Tuning a nanobody against a NinB family protein

The target is a NinB family protein from the Alcaligenaceae, and the sequence used here may be a single domain of it. The binding site is mostly helical, with some neighbouring loops, and it mixes charged side chains with hydrophobic ones.

Target sequence: MQRYPLNHRTRQRAHRDIDAAPDGHLFMPPAEPTASDATKRKMWAMLGDIARQKLWPVNGTPRRLKDKQWKDIFTAALSQESLTAEGLYGGEVLLGEHTSGMSQRKMGDLIELMYAWGANNGVVWSEKIDVPEWVR

Starting nanobody: QVKLQESGGGLVQPGESLTLSCAVSVRLSEFNTVGWYRQAPGKQREMVASIISEIFTIYLDSVKGRFTVSRDNTKNTVKLQMNSLKPEDTAIYYCNARRTVGGRYEDYWGQGTQVTVSS

Predicted structure:
């Protein structure tokens, strides 16, 4: 496998290599950048604000959830493909998404979902979060 | 420079319809969220409709079934179809686009367009 950096000098080479490749070869698109530490801290701060201010029905009973449990709720809501597994004794168990390797784009989408839900549900964001003007 | 320009506001009677349009100076795919907000006199600005991740649509409860947000990636426009307008819909409507780029949060707003529904 020949690798070369993609830049102004190699871009035409990349086009020619693609055009010459027979069907059935694998294409590996560029990896998306992972979310920055600042973005991750913002996400967890927002989840903490929600956890302190809102209850959520658990088996029909309103309960206070921890920030990690709220993360599972929001990541499941954002994703249209939920991962589930069979429980040890039957039933379904929702497999939450880990955020440590989440792309910058997807974590941005998650933050936007939390802003939208919070605005409609009366969440007051902490002053240490860089929030949009419209949510203050 | 990202610029958002609203159009389509005006004075209408209750029950009538308006279409708001927002021209965006860059590709809409550059944003995590595009949408519409409104602010009535003496009230806080509120989300009316948003498109998150290009496909996930969220509406303010009081406008569900009456308002429809959409995007046209070819024309780089975001639209709000407002049907069955009520006096309580009277507000300045703002187009909004948001993205995170290299860890920086960017939040862009249009100048707003007035929608007035006579009582």
């Amino acid at each position: 496998m020949q690798r070369y950096p993609l830049n102004h000098r190699t871009r035409q080479r990349a086009h020619r290599d693609i055009d010459a490749a027979p069907d059935g070869h694998l294409f590996m698109p560029p990896a998306e950048p992972t979310a920055s530490d600042a973005t991750k801290r913002k996400m967890w701060a927002m989840l903490g604000d929600i956890a302190r201010q809102k209850l959520w029905p658990v088996n029909g009973t309103p309960r206070r959830l921890k920030d990690k449990q709220w993360k599972d709720i929001f990541t499941a809501a954002l994703s249209q493909e939920s991962l589930t597994a069979e429980g040890l004794y039957g039933g379904e168990v929702l497999l939450g998404e880990h955020t440590s390797g989440m792309s910058q784009r997807k974590m941005g989408d998650l933050i936007e979902l939390m802003y939208a839900w919070g605005a409609n549900n009366g969440v007051v964001w902490s002053e240490k979060i860089d929030v949009p003007e419209w949510v203050r | 420079q990202v610029k958002l320009q609203e159009s389509g506001g005006g004075l209408v009677q209750p029950g009538e319809s308006l279409t708001l349009s927002c021209a965006v100076s860059v590709r809409l795919s550059e944003f995590n969220t595009v949408g519409w907000y409104r602010q009535a006199p003496g009230k806080q600005r509120e989300m009316v409709a948003s498109i998150i991740s290009e496909i996930f649509t969220i509406y303010l409860d009081s406008v569900k079934g009456r308002f429809t947000v959409s995007r046209d990636n070819t024309k780089n426009t975001v639209k709000l179809q407002m049907n069955s307008l009520k006096p309580e819909d009277t507000a300045i409507y703002y187009c909004n686009a948001r993205r995170t780029v290299g860890g920086r949060y960017e939040d862009y707003w249009g100048q707003g367009t007035q929608v007035t529904v006579s009582s």

Residues are numbered sequentially along each chain, not by an antibody scheme. All structures and outcomes here come from computed models and their interface scores, not from measurements.

In the starting model, the nanobody's N32 and S53 hydrogen bond to target D109, while its T33 and R98 meet target E112 with a hydrogen bond and a salt bridge, respectively. In its CDR2 loop, I52 and F56 lie against target L113. Each variant mutates the best design so far, and residues belong to the nanobody unless marked as the target's.

What happens with I55->V in CDR2 and D107->E in CDR3?

Result: The score is essentially unchanged, so the starting design stays. Valine rests against target Q80 as isoleucine does, and position 107 goes from grazing target E133 to having no stable partner. The nanobody adopts a different pose, with no predicted benefit.

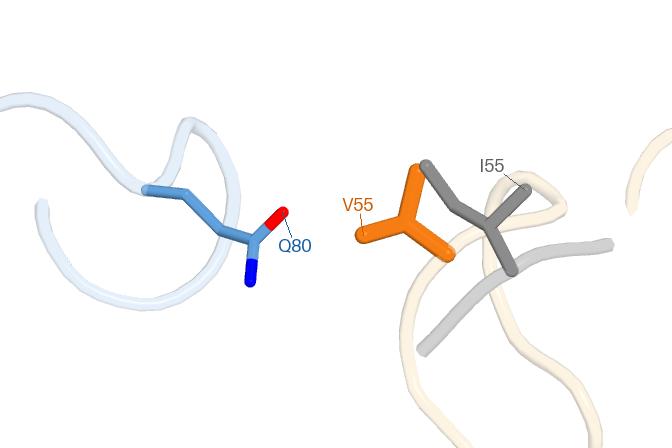
I55->V beside target Q80, with the old side chain gray, the new one orange and the target's residues blue. Dashes in these pictures mark polar contacts in a single prediction; some don't hold up in repeat predictions, and the text doesn't count them.

How does S53->L in CDR2 fare with N96->A in CDR3?

Result: This variant scores below the starting design, and the model cannot place it reliably. Leucine has no hydroxyl to keep the serine's hydrogen bond to target D109. That is a plausible cause, although N96, which has no stable target contact, could matter indirectly.

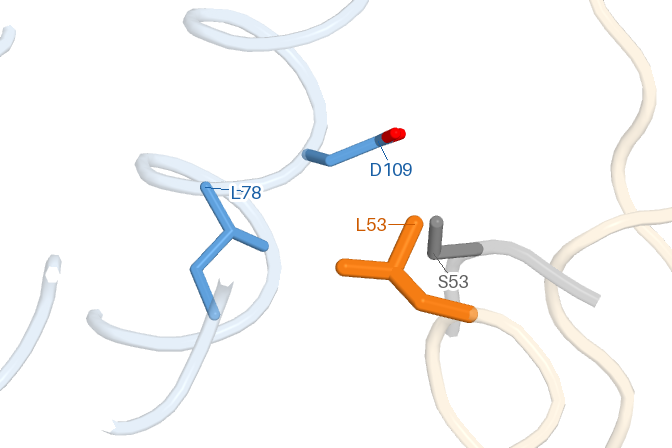
S53->L with target L78 and D109.

What about T33->V, I52->T and G103->A, one in each CDR?

Result: The modelled interaction gets weaker, and no dependable pose emerges. Valine removes the hydroxyl that T33 offers target E112, and threonine shrinks a side chain lying against target D109, E112 and L113. Alanine adds bulk where G103 skims target S36 and T39. Any of these could contribute.

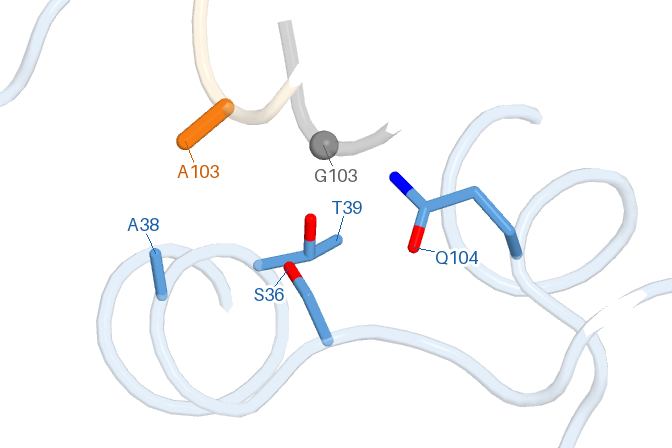
G103->A with target S36, A38, T39 and Q104.

What do N32->E, F56->L and R98->W do together?

Result: The variant is inferior by the score, and its placement is uncertain. Glutamate puts a negative charge where N32 bonds to acidic target D109, and tryptophan cannot keep R98's salt bridge to target E112. Poorer charge matching is a likely factor, though leucine also replaces the ring resting on target L113.

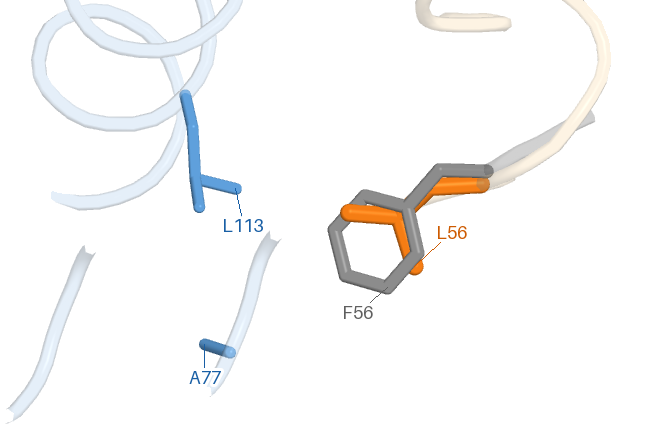
F56->L with target A77 and L113, the variant overlaid on the earlier design's pose.

Where do Y59->F, N96->R and R98->D lead?

Result: This design is expected to be a weaker binder, with no convincing pose. Neither Y59 nor N96 holds the target steadily beforehand, whereas R98 pairs with target E112 and leans on target W134. Reversing its charge probably creates repulsion, and the new arginine at 96 does not rescue the combination.

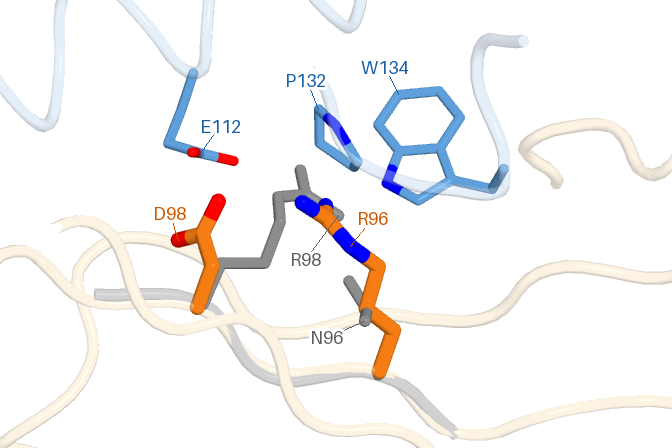
R98->D and N96->R with target E112, P132 and W134, overlaid on the earlier design's pose.

What follows from I52->H in CDR2 with R99->K and Y105->S in CDR3?

Result: The variant is superior by the score and becomes the best design so far, carrying all three mutations forward. Where I52 lies against target D109, E112 and L113, histidine hydrogen bonds to target E112 and touches target A116 and W134. Position 105 gives up target P132 and just reaches target E112, while 99 has no stable contact either way.

The pose shifts, bringing I55 onto target L113 and taking N32 away from target R105 and G108. A polar ring at 52 may suit this partly acidic, partly hydrophobic surface, but its effect is not isolated.

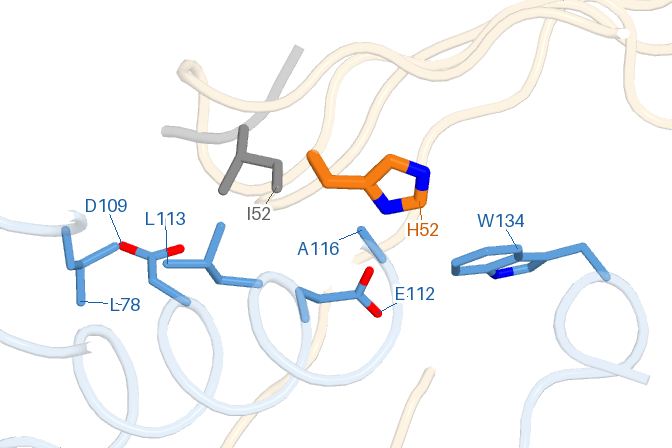
I52->H with target L78, D109, E112, L113, A116 and W134.

How does this design respond to H52->V and R98->K?

Result: The modelled interaction gets much weaker, leaving no trustworthy pose. Valine lacks histidine's reach and polarity. Lysine keeps the positive charge but not arginine's broad, flat tip, which may fit better against target E112 and W134.

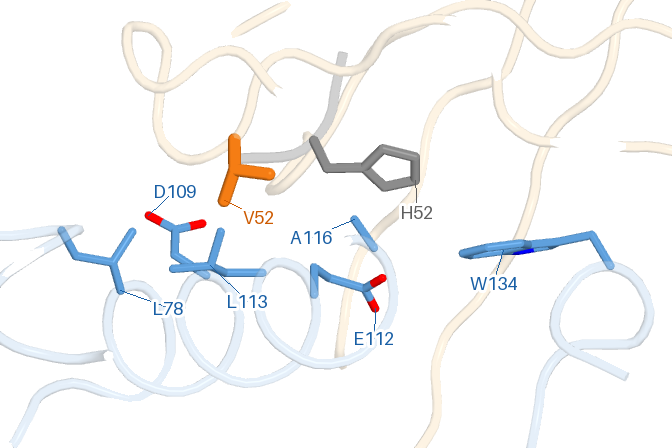
H52->V with target residues including E112, A116 and W134.

What if H52->M is paired with E106->Y in CDR3?

Result: It scores far below the best design so far, and its position on the target is unresolved. E106 has no regular partner, so suspicion falls on swapping the histidine ring beside target E112, A116 and W134 for a flexible, nonpolar chain.

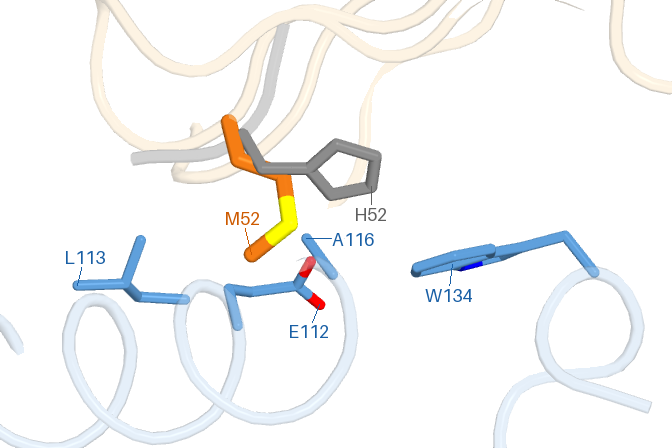
H52->M with target E112, L113, A116 and W134, overlaid on the earlier design's pose.

And if H52->M comes with Y108->F in CDR3?

Result: This too is expected to be a much weaker binder, again without a reliable pose. Y108 has no stable target contact and loses only a hydroxyl. Two large drops sharing H52->M point toward that mutation, though it is not tested alone.

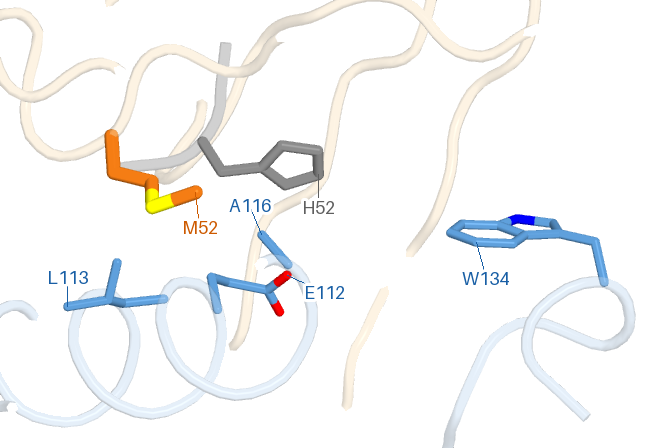
H52->M with target E112, L113, A116 and W134.

What is the effect of S29->E in CDR1 and D107->Q in CDR3?

Result: The variant scores far above the best design so far and replaces it, so both mutations are kept. Position 29 makes the same backbone hydrogen bond to target R105 before and after, and 107 has no steady partner in either design. Their own contacts do not explain the gain.

The pose does shift. The F31 backbone now bonds to target R105, and N32 regains target G108 and the backbone of target R105. Meanwhile T33 and H52 lose their hydrogen bonds to target E112, and M47 leaves target W134. Better seating of CDR1 may outweigh those losses.

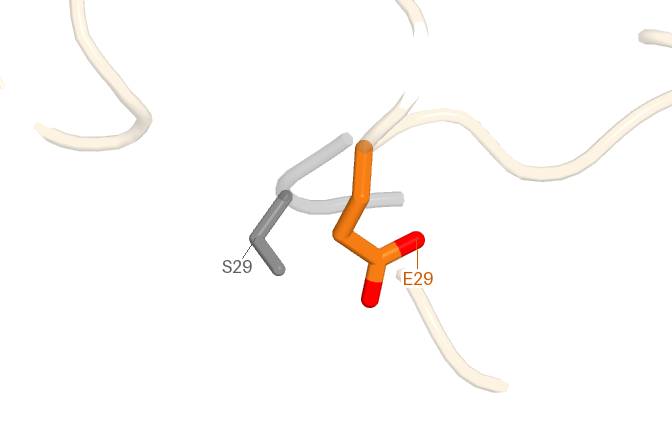
S29->E, with no target residue near enough to be drawn.

How do T33->V, F56->L and T100->F work out?

Result: The modelled interaction gets weaker. Valine still touches target E112, and leucine keeps target A77 and L113 but loses target Q80. In CDR3, phenylalanine trades T100's hydrogen bond to target E112 for contact with target K42 and I111. Elsewhere, E54 gains a salt bridge to target R105, while M47 leaves target N120 and I58 leaves target L113. The new contacts apparently do not repay the lost ones.

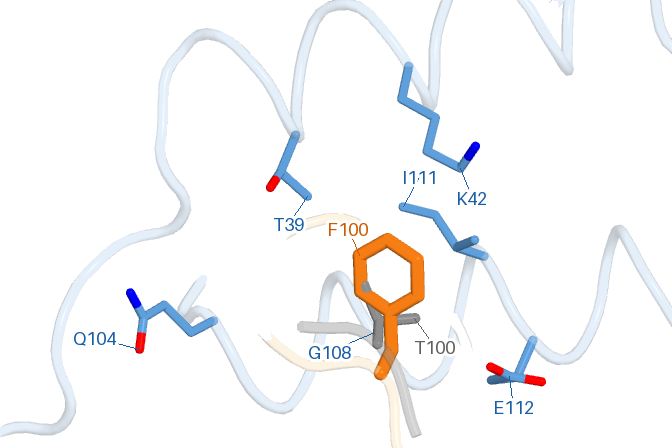
T100->F with target residues including K42, G108, I111 and E112.

What comes of N32->Q in CDR1 with F56->E and I58->Q in CDR2?

Result: The variant is far inferior by the score. In a shifted pose, Q32 keeps the hydrogen bond to target D109 but loses the one to the backbone of target R105. E56 gives up target A77 and Q80, Q58 leaves target L113, and both hydrogen bond to target N120. Polar side chains may be poor cover for the hydrophobic patch around target L113, even when they find new partners.

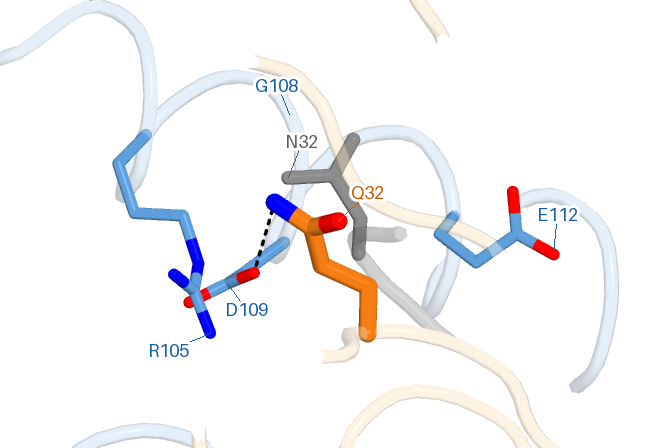
N32->Q with target R105, G108, D109 and E112.

What about H52->I and S53->G alongside T100->F?

Result: This combination scores below the best design so far. Isoleucine adds target D109 and E112 to histidine's contact with target L113, but glycine loses S53's hydrogen bond to target D109. F100 reaches target K42 and I111 and bonds through its backbone to target Q104, again giving up the hydrogen bond to target E112. The pose shifts, and losing both hydroxyls near the target's acids may be the cost.

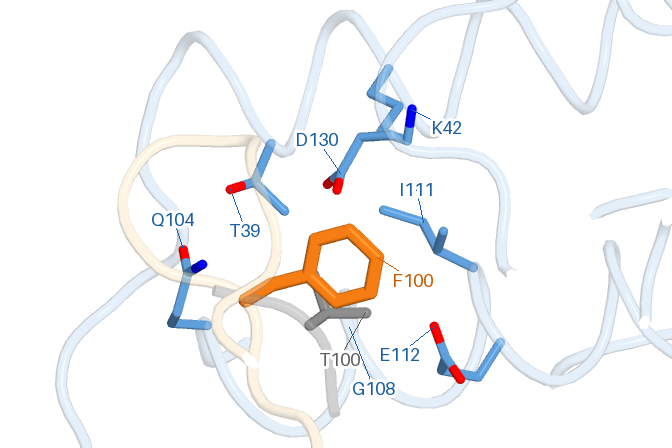
T100->F with target residues including K42, Q104, I111 and E112.

How does the design take E54->S, F56->D and R104->H?

Result: It is expected to be a much weaker binder. As the pose shifts, position 54 goes from grazing target R105 to hydrogen bonding with target D109. However, D56 only brushes target Q80, abandoning target A77 and L113, and H104 loses arginine's salt bridge to target E133. Either loss could account for the drop.

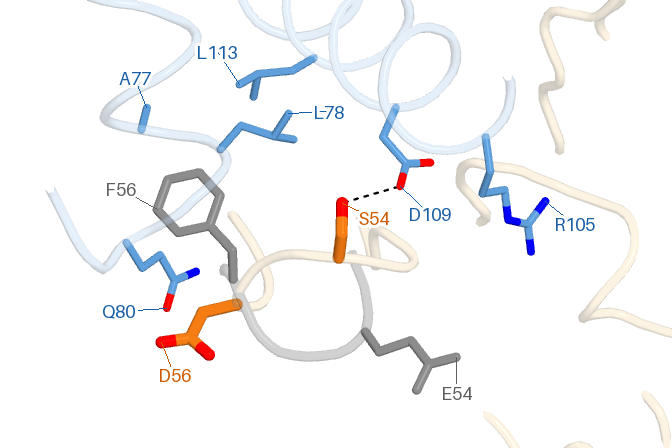
F56->D and E54->S with target A77, L78, Q80, R105, D109 and L113.

What do G103->S and S105->E do in CDR3?

Result: The modelled interaction gets far weaker, and the pose becomes uncertain. Beforehand, G103 bonds backbone to backbone with target V131, while S105 hydrogen bonds to target E112 and rests on target Y115. Serine may restrict the bend that glycine allows, and glutamate probably repels target E112.

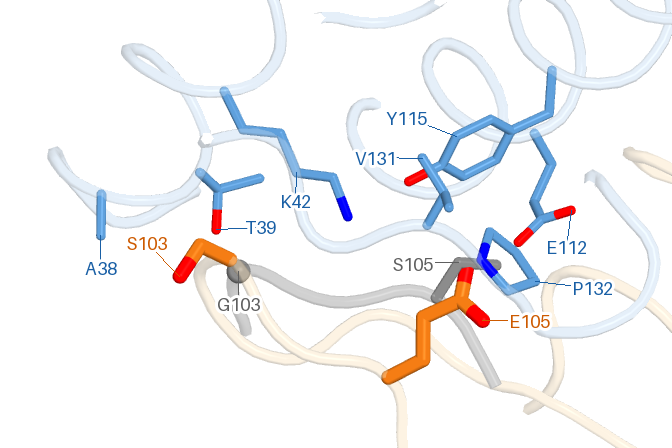
G103->S and S105->E with target residues including T39, E112, Y115 and V131.

What happens when T33->V joins S50->D and F56->W in CDR2?

Result: The variant scores far below the best design so far. Position 33 still touches target E112, and tryptophan keeps target Q80 and L113 but loses target A77. Position 50 loses its faint contact with target A116. The backbone bonds from F31 to target R105 and from M47 to target N120 also disappear, despite gains elsewhere. The larger ring or the added charge may disturb the fit.

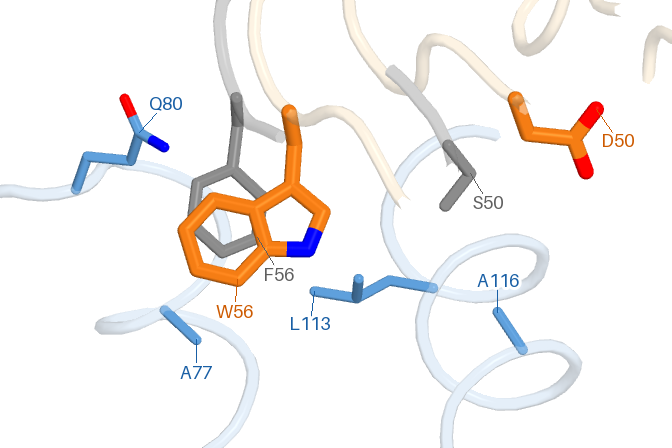
F56->W and S50->D with target A77, Q80, L113 and A116.

How do N32->Q, S53->T and G102->S fare?

Result: This variant is inferior by the score. Q32 still bonds to target D109, but its other hydrogen bond moves from the backbone of target R105 to that of target G108. T53 loses target D109, and S102 loses glycine's backbone bond to target T39. The shifted pose also breaks the bonds from E29 and F31 to target R105, suggesting little tolerance for extra bulk at one or more of the mutated positions.

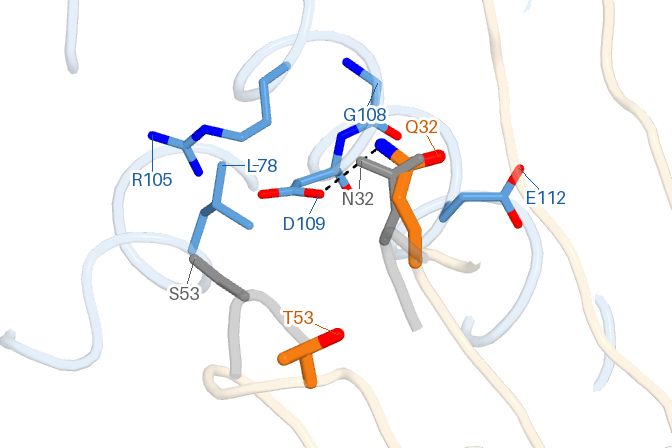
N32->Q and S53->T with target L78, R105, G108, D109 and E112.

The best design overall carries S29->E, I52->H, R99->K, Y105->S and D107->Q. It scores far above the start, and its predicted interface is moderately confident.

Final nanobody: QVKLQESGGGLVQPGESLTLSCAVSVRLEEFNTVGWYRQAPGKQREMVASIHSEIFTIYLDSVKGRFTVSRDNTKNTVKLQMNSLKPEDTAIYYCNARKTVGGRSEQYWGQGTQVTVSS

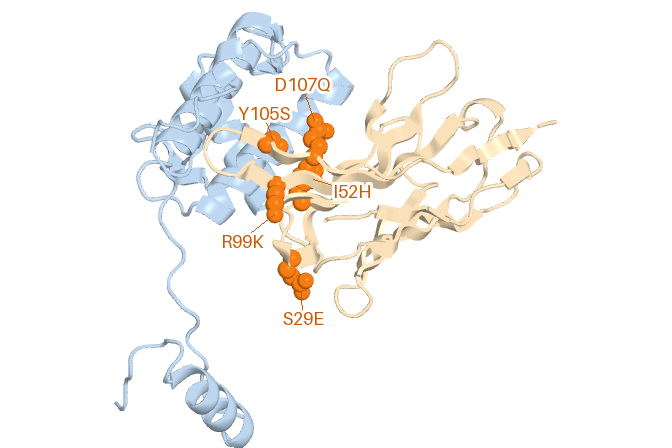
The whole final complex, with the target pale blue, the nanobody pale orange and the side chains that differ from the start as orange spheres.

Against this target, the predictions favor hydrogen bond donors and positive charge facing the acidic target residues D109 and E112. The nanobody's N32 and S53 serve the first, and its R98, T100 and S105 serve the second. Next to them, the patch around target L113 is covered by H52, F56 and I58, with histidine preferred at 52 and phenylalanine at 56 in the combinations tried. The CDR1 backbone holds target R105, glycines 102 and 103 make backbone bonds to target T39 and V131, and R104 pairs with target E133.

The predictions disfavor acidic side chains at 32, 56, 98 and 105, extra bulk at 32, 53 and the CDR3 glycines, and trading the hydroxyl at 100 for a hydrophobic ring. Because every variant combines mutations, these preferences are inferences, best supported where different variants agree.